# Editing a minibinder against an Actinomycetes sugar phosphate isomerase/epimerase family protein

Target sequence: DVFDAQGVRFAHEVHPSEIAYDYWTTQRALEAVGHRPAFGLNFDPSHFVWQDLDPVGFLWDFRDRIYHVDCKEARKRLDGRNGRLGSHLPWGDPRRGWDFVSAGHGDVPWEDVFRMLRSIDYQGPVSVEWEDAGMDRLQGAPEALTRLKAFDFEPPTASFDAAFGGND

Starting binder, 87 residues: EEFDVEAEVEPTDRPGRYTVTVRIRDADTGELLATVTMIVDLSPDDNSYGFDAHRQRIGGYILYVLIVLPDPDGDEVVVDAWLEPAR

Computed backbone of the complex, before any changes:
Amino acid sequence: DVFDAQGVRFAHEVHPSEIAYDYWTTQRALEAVGHRPAFGLNFDPSHFVWQDLDPVGFLWDFRDRIYHVDCKEARKRLDGRNGRLGSHLPWGDPRRGWDFVSAGHGDVPWEDVFRMLRSIDYQGPVSVEWEDAGMDRLQGAPEALTRLKAFDFEPPTASFDAAFGGND
Amino acid sequence: EEFDVEAEVEPTDRPGRYTVTVRIRDADTGELLATVTMIVDLSPDDNSYGFDAHRQRIGGYILYVLIVLPDPDGDEVVVDAWLEPAR
């Protein structure tokens, strides 16, 4: 099997600093490029969570265009005083309405995300990115990898059933 | 059947951003079977860590790559890469 550099696809990340930042603007971006197959999406559920967008539904709605997955965690701290637009505040500041955290410590529905990735038969690359201003990196990064790998289970296959002699 | 998996790391023109190239060869013949290239950002700051873990299916196998900058003030990047059969 040979990877063809000429077949390299582009993955656009959906978040507020991009021309596509939600379901609707993503749809408009795909329309604007004429639905060219080379244009796709880099899915990072952290950016959906802090915007109160459904990351699982996005995977389904745009399933033909998910070309890369970045696993990054976010936690919301919306308490009626702190908003989402806190780019002037440093990461980890308790006045931010949200922050990046080590996977498993936030609001991304990881099990549902991974189950949906399997349901859409996602076969592309998955990366784990680690950010957490409130956690020691030498503890947090290995923990996050372990937690995320636990959700990356394979669905049942004929070979599993054949190992128990049951399905012929 | 058996594979030699070798990874190389090269800096880019942006500090802390690296190109990682993984080459997969037949262990018996030396034949190059696949090349996988990725760009990783290992720029440590208050909120991030020089760490990237990557998983990608290649035919009947899954390629895992772990990239780490163990000393946030250093420039030595450690990479490990291996294949596991896909199911």
């Amino acid at each position: 099997d040979v990877f063809d550099a000429q077949g390299v696809r582009f993955a656009h990340e959906v978040h507020p600093s991009e021309i596509a930042y939600d379901y609707w603007t993503t749809q408009r971006a795909l329309e604007a490029v004429g639905h060219r197959p080379a244009f796709g999406l880099n899915f990072d559920p952290s950016h959906f969570v802090w915007q109160d967008l459904d990351p699982v539904g996005f995977l389904w709605d745009f399933r033909d265009r998910i070309y890369h997955v970045d696993c990054k965690e976010a936690r919301k701290r919306l308490d009626g005083r702190n908003g989402r637009l806190g780019s002037h505040l440093p990461w980890g500041d308790p006045r931010r309405g949200w922050d990046f955290v080590s996977a498993g410590h936030g609001d991304v529905p990881w099990e549902d995300v991974f189950r949906m990735l399997r349901s859409i038969d996602y076969q592309g690359p998955v990366s784990v990115e680690w950010e957490d201003a409130g956690m020691d990196r030498l503890q947090g990064a290995p923990e996050a990898l372990t937690r995320l790998k636990a959700f990356d289970f394979e669905p049942p296959t004929a070979s599993f059933d054949a190992a128990f002699g049951g399905n012929d | 059947e058996e594979f030699d998996v070798e990874a190389e790391v090269e800096p880019t023109d942006r500090p802390g951003r690296y190109t990682v190239t993984v080459r997969i060869r037949d262990a018996d013949t030396g034949e190059l079977l696949a090349t996988v290239t990725m760009i990783v950002d290992l720029s440590p700051d208050d909120n991030s860590y020089g760490f990237d873990a990557h998983r990608q299916r290649i035919g009947g196998y899954i390629l895992y790559v772990l990239i780490v900058l163990p000393d946030p003030d250093g420039d030595e990047v450690v990479v490990d890469a291996w294949l596991e059969p896909a199911r």

The binder lays its fourth strand alongside a target strand, with Ala53 and Arg55 making backbone hydrogen bonds to target Val128 and Val126. The preceding binder loop reaches target Trp130 through Ala133, while binder Phe51 and Tyr64 rest against target helix residues Ala141 and Lys149, respectively.

All structures and effects on binding here are computed predictions, not measurements. Each step edits the parent, the best design so far.

## Step 1

Problem: Should Y49F/G74D go into affinity maturation?

Solution: No; predicted binding weakens. Binder Tyr49, which lies against target Trp130, Arg137 and Ala141, loses its hydroxyl, and a loop position outside the interface gains a charge. No reliable pose emerges, and either edit could be responsible.

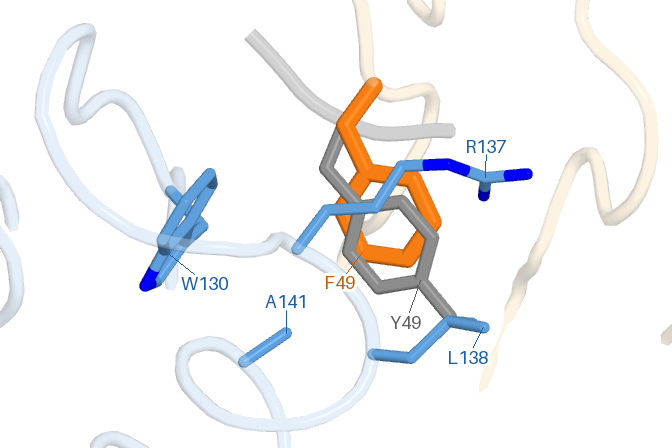
Y49F near target Trp130, Arg137 and Ala141, with the old side chain gray, the new one orange and target residues blue. The close-ups each come from a single predicted structure, whose polar contacts are dashed; the text follows the consensus of the predictions, so the two can differ.

## Step 2

Problem: Does N47H/F51I make the binder less effective?

Solution: Yes, it is predicted to bind less well, and its placement is uncertain. Binder Asn47 hydrogen-bonds to target Glu131, and Phe51 covers target Val128 and Ala141. Histidine may miss that bond, or isoleucine may underfill the nonpolar patch.

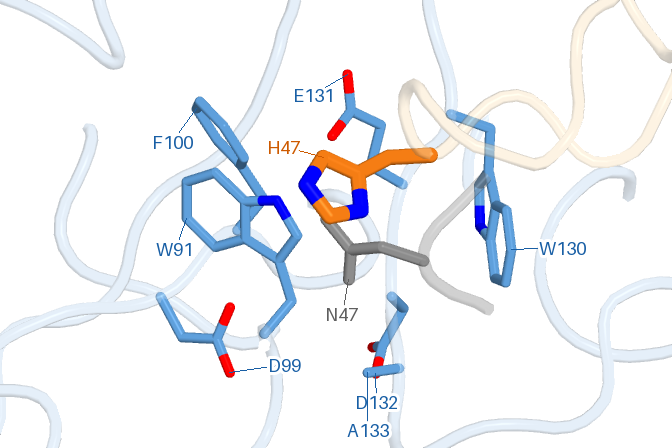
N47H, overlaid on the parent's pose, near target Trp91, Glu131 and Asp132.

## Step 3

Problem: If I introduce A34W/D46T/A53R/Y64F, does binding go down?

Solution: Yes, predicted binding drops, with no dependable pose. Binder Ala34 touches target Phe3, and Ala53 sits against target Val128 and Leu145. Tryptophan and arginine may crowd these spots, though the other edits could contribute.

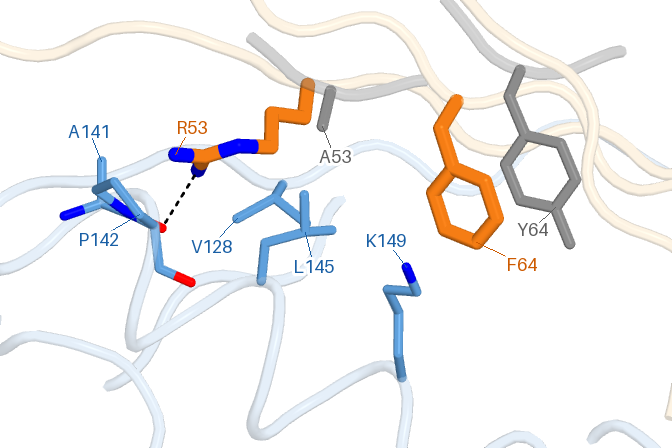
A53R/Y64F near target Val128, Leu145 and Lys149.

## Step 4

Problem: Does F51V/I58V belong in affinity maturation?

Solution: No; it is expected to undermine binding, and the docking is unresolved. Both edits shrink nonpolar side chains on the binder's fourth strand, plausibly reducing coverage of target Val128 and Ala141 (from position 51) and Phe3 (from 58).

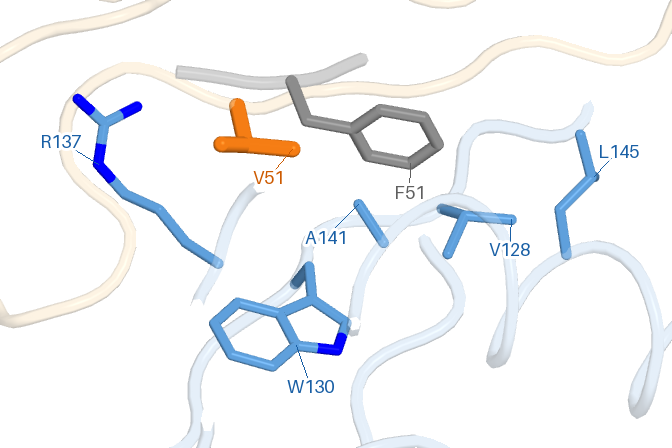
F51V near target Val128, Trp130 and Ala141.

## Step 5

Problem: Does F51D/D52K render the binder less effective?

Solution: Yes, modelled binding is poorer, without a credible pose. Binder Asp52 only grazes the target strand, so the likelier cost is replacing Phe51 with a charge against nonpolar target Val128 and Ala141. Isoleucine, valine and aspartate have now all fared worse at 51, though never alone.

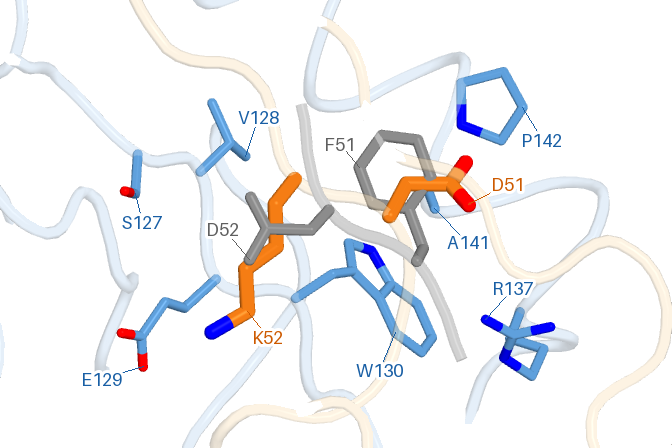
F51D/D52K near target Ser127, Val128 and Ala141.

## Step 6

Problem: If I introduce Y49F/D52V/I58V/W82E, does binding go down?

Solution: No, predicted binding rises, and this becomes the parent. The pose shifts: binder Phe49 keeps tyrosine's packing and adds a backbone hydrogen bond with target Trp130, while binder Asn47 loses its bond to target Glu131. Binder Val52 only brushes the target, though valine suits a strand; Val58 and Glu82 make no steady contact.

No single edit can be credited. Y49F and I58V both appeared in losing pairs, so their context evidently matters.

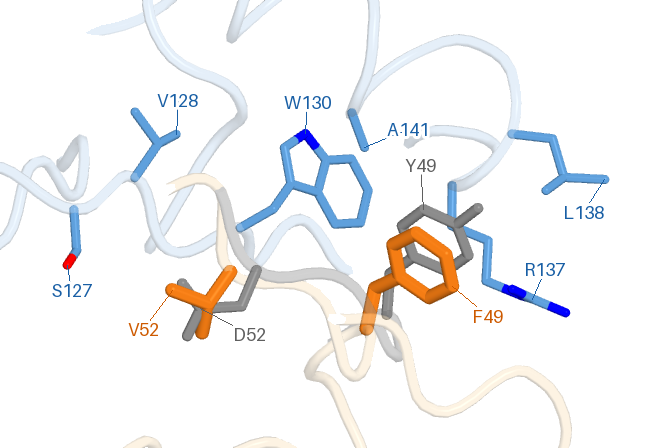
Y49F/D52V near target Val128, Trp130 and Arg137.

## Step 7

Problem: Should S48Y/Q56Y enter affinity maturation?

Solution: No; predicted binding suffers greatly, and no trustworthy pose remains. Binder Ser48 lies against target Glu131, and Gln56 against target Pro125. A bulky ring may not fit at one or both sites.

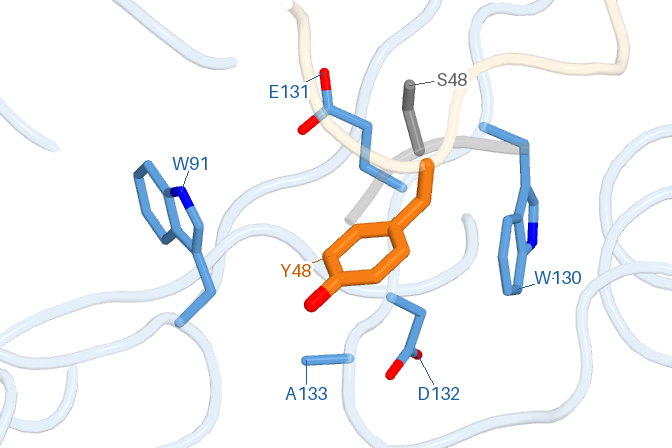
S48Y near target Trp91, Glu131 and Asp132.

## Step 8

Problem: Does L33V/R55D make the binder less effective?

Solution: Yes, far less in the prediction, which cannot place it reliably. Binder Leu33 lies outside the interface, but Arg55 forms a salt bridge with target Asp152. Aspartate probably turns that attraction into repulsion.

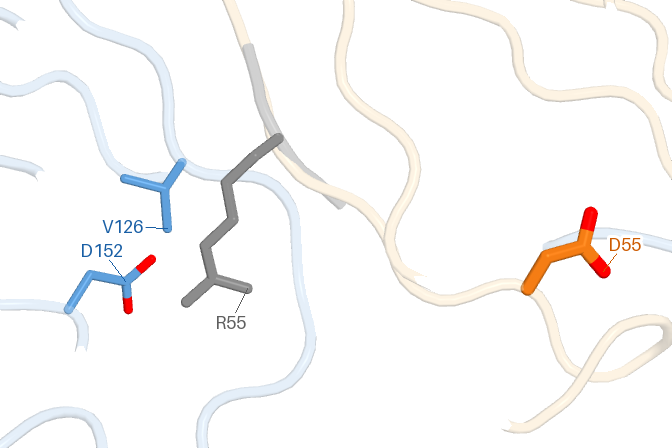
R55D, overlaid on the parent's pose, near target Val126 and Asp152.

## Step 9

Problem: If I introduce N47G/A53F/H54D/P70V, does binding go down?

Solution: Yes, predicted binding falls sharply, leaving the pose in doubt. Phenylalanine at binder position 53 may crowd the strand pairing with target Val128. Binder His54's hydrogen bond to target Ser127 and Asn47's packing against target Trp91 are also at risk, so the cause is unclear.

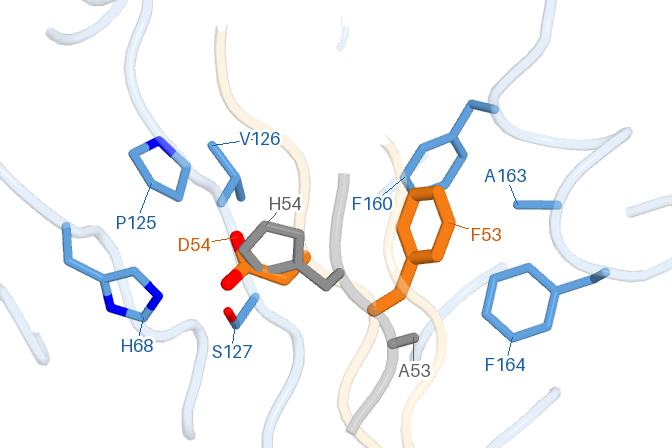
A53F/H54D near target Pro125, Val126 and Ser127.

## Step 10

Problem: Should L33I/H54F go into affinity maturation?

Solution: No; expected binding is much weaker, with no convincing pose. Binder position 33 makes no steady contact, which points toward His54. Phenylalanine offers a ring for target Pro125 but no side-chain hydrogen bond for target Ser127.

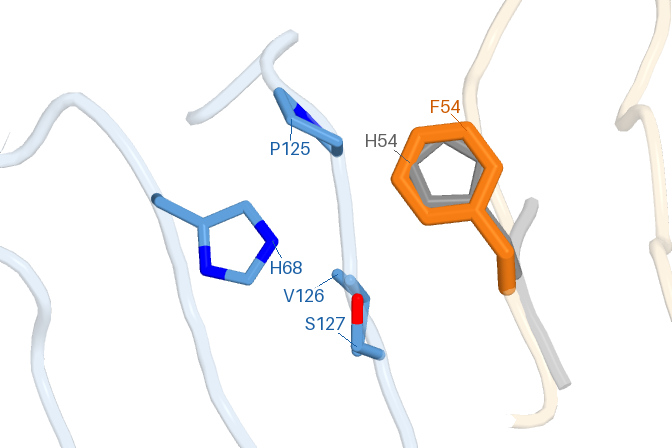
H54F near target Pro125 and Ser127.

## Step 11

Problem: Does D41P/G50P render the binder less effective?

Solution: No, it is predicted to be more effective and becomes the parent. Neither position touched the target steadily before. In the shifted pose, binder Pro41 meets target Glu129, and Pro50 takes over from Phe49 against target Trp130 and Arg137. Binder Asp46 gains a salt bridge to that arginine, and Asn47 hydrogen-bonds to the backbone of target Asp132 and Met135. Replacing flexible glycine with proline may stiffen the loop helpfully, but the edits' shares are unknown.

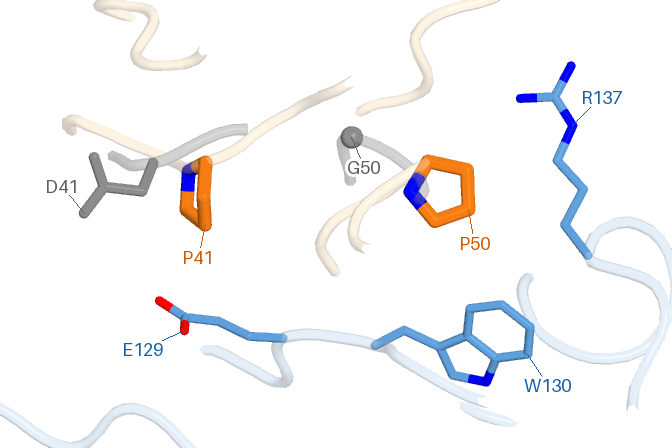
D41P/G50P near target Glu129, Trp130 and Arg137.

## Step 12

Problem: If I introduce Y64W/R87Y, does binding go down?

Solution: Yes, computed binding drops steeply. Binder Trp64 still contacts target Leu145 and Lys149 but lacks tyrosine's hydrogen bond to target Asp152, while Tyr87 keeps the contact with target Glu154. The pose moves, costing the binder its contact with target Glu129, salt bridge with Arg137 and backbone pairing with Asp132. The larger ring at 64 may be displacing it.

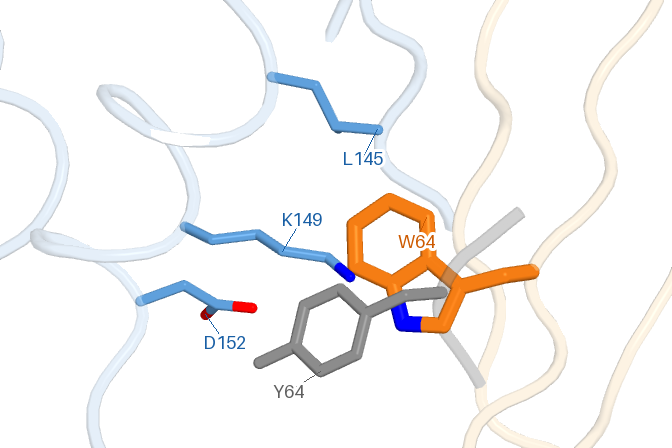
Y64W near target Leu145, Lys149 and Asp152.

## Step 13

Problem: Does V52T/L66A/E82Y/R87E belong in affinity maturation?

Solution: No; it is predicted to harm binding badly, and placement becomes unreliable. Binder Glu82 forms a salt bridge with target Lys149 in this parent, which tyrosine cannot do. Shortening binder Leu66 may uncover target Ala141, and Glu87 puts an acid near target Glu154. Any of these could contribute.

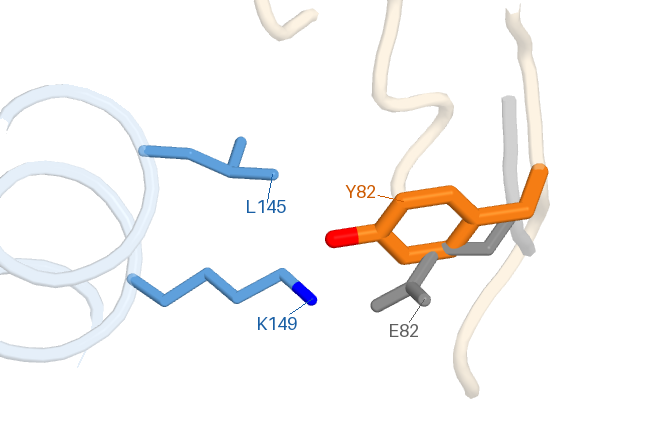
E82Y, overlaid on the parent's pose, near target Leu145 and Lys149.

## Step 14

Problem: Does P41V/P50D/A53V/R55K make the binder less effective?

Solution: Yes, modelled binding is far poorer, with no settled pose. The binder gives up both prolines and their packing, and Val53 adds bulk by target Ala144. Lys55 keeps the positive charge but may reach target Asp152 less well. These effects cannot be separated.

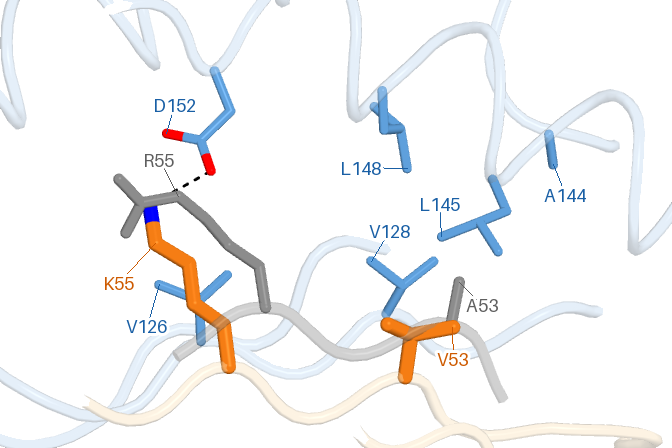
A53V/R55K near target Val128, Ala144 and Asp152.

## Step 15

Problem: If I introduce D46P/N47Y, does binding go down?

Solution: No, predicted binding improves, and both edits carry forward. Binder Pro46 gives up the salt bridge and only skims target Trp130 and Arg137. Binder Tyr47 keeps the backbone pairing with target Asp132 and the packing on Asp132 and Ala133, but loses asparagine's other hydrogen bonds. The contacts do not explain the gain; a stiffer loop is one possibility.

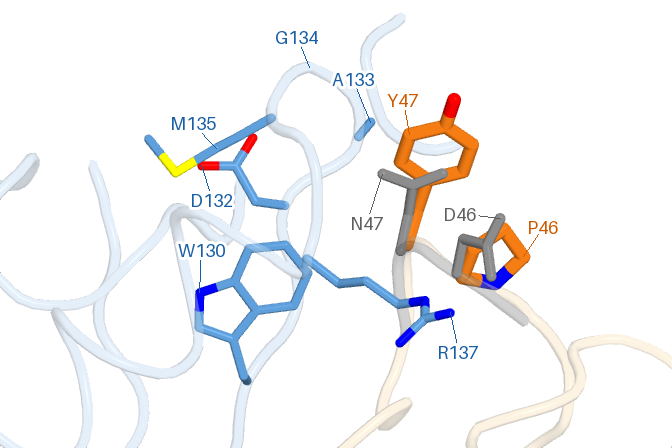
D46P/N47Y near target Asp132, Ala133 and Arg137.

## Step 16

Problem: Should Y47G/F49S enter affinity maturation?

Solution: No; expected binding declines severely. Binder Gly47 loses its hold on target Asp132 and Ala133. Binder Ser49 still touches target Glu129 and bonds to Trp130's backbone, but drops phenylalanine's packing against Lys72 and Glu131. The pose shifts, and binder Ser48 leaves target Glu131. Removing both rings probably leaves the loop undersupported.

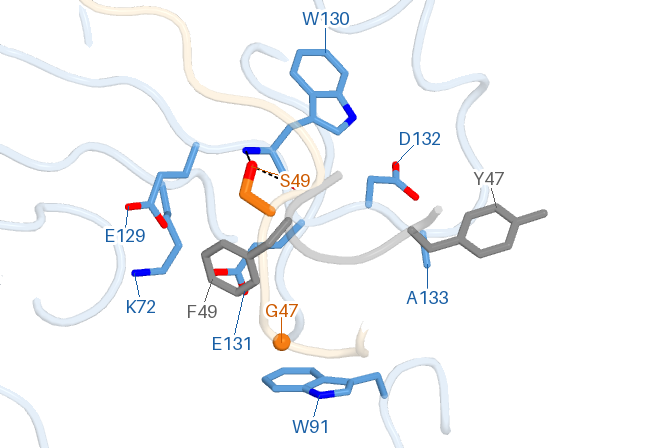
Y47G/F49S near target Lys72, Glu129, Trp130 and Asp132.

## Step 17

Problem: Does F49D/Q56K/R57L/I62M render the binder less effective?

Solution: Yes, much less by prediction, and no clear pose is found. Aspartate at binder position 49 removes the ring and may be repelled by target Glu129 and Glu131. Binder Arg57 and Ile62 are marginal contacts, but replacing Gln56 against target Pro125 could also matter.

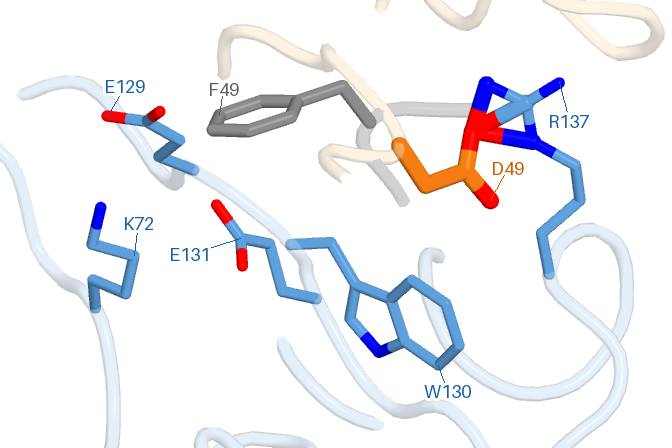
F49D near target Lys72, Glu129 and Glu131.

## Step 18

Problem: If I introduce F49W/L66F, does binding go down?

Solution: Yes, predicted binding falls heavily, and the docking is uncertain. Both edits enlarge side chains already in contact: binder Phe49 against target Lys72, Glu129 and Glu131, and Leu66 against target Ala141. Crowding at either site is plausible.

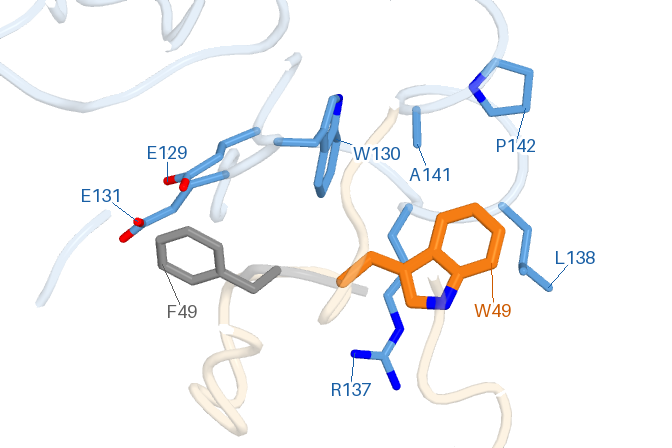
F49W near target Glu129, Trp130 and Glu131.

## What this target wants

The best design comes from step 15 and carries D41P/D46P/N47Y/Y49F/G50P/D52V/I58V/W82E. Its predicted binding is far better than the start's, with a confidently modelled interface.

Final binder: EEFDVEAEVEPTDRPGRYTVTVRIRDADTGELLATVTMIVPLSPDPYSFPFVAHRQRVGGYILYVLIVLPDPDGDEVVVDAELEPAR

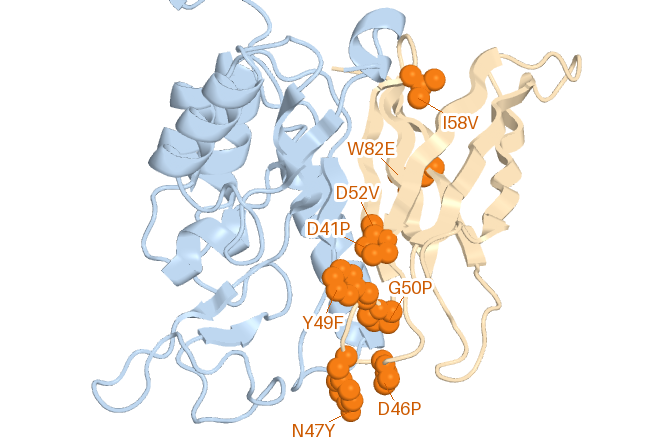
The final complex, with the target pale blue, the binder pale orange and side chains that differ from the start as orange spheres.

The predictions favor a binder strand paired with target Val126 and Val128. It needs small Ala53, hydrogen-bonding His54 for target Ser127, and positive Arg55 for target Asp152. Binder Phe51 supplies a broad nonpolar face against target Trp130 and the helix from Arg137 to Ala144, with Leu66 also covering target Ala141.

In the binder loop, they favor prolines at 46 and 50, rings at 47 and 49, and small, polar Ser48 bonding to target Glu131. Nearby, binder Pro41 meets target Glu129. Binder Tyr64 offers a hydroxyl to target Asp152, and acidic Glu82 pairs with target Lys149.

They disfavor bulk at binder positions 48, 53 and 64, smaller side chains at 51, acids at 49, 54 and 55, and stripping the loop's rings. Since every step combines edits, these preferences remain inferences.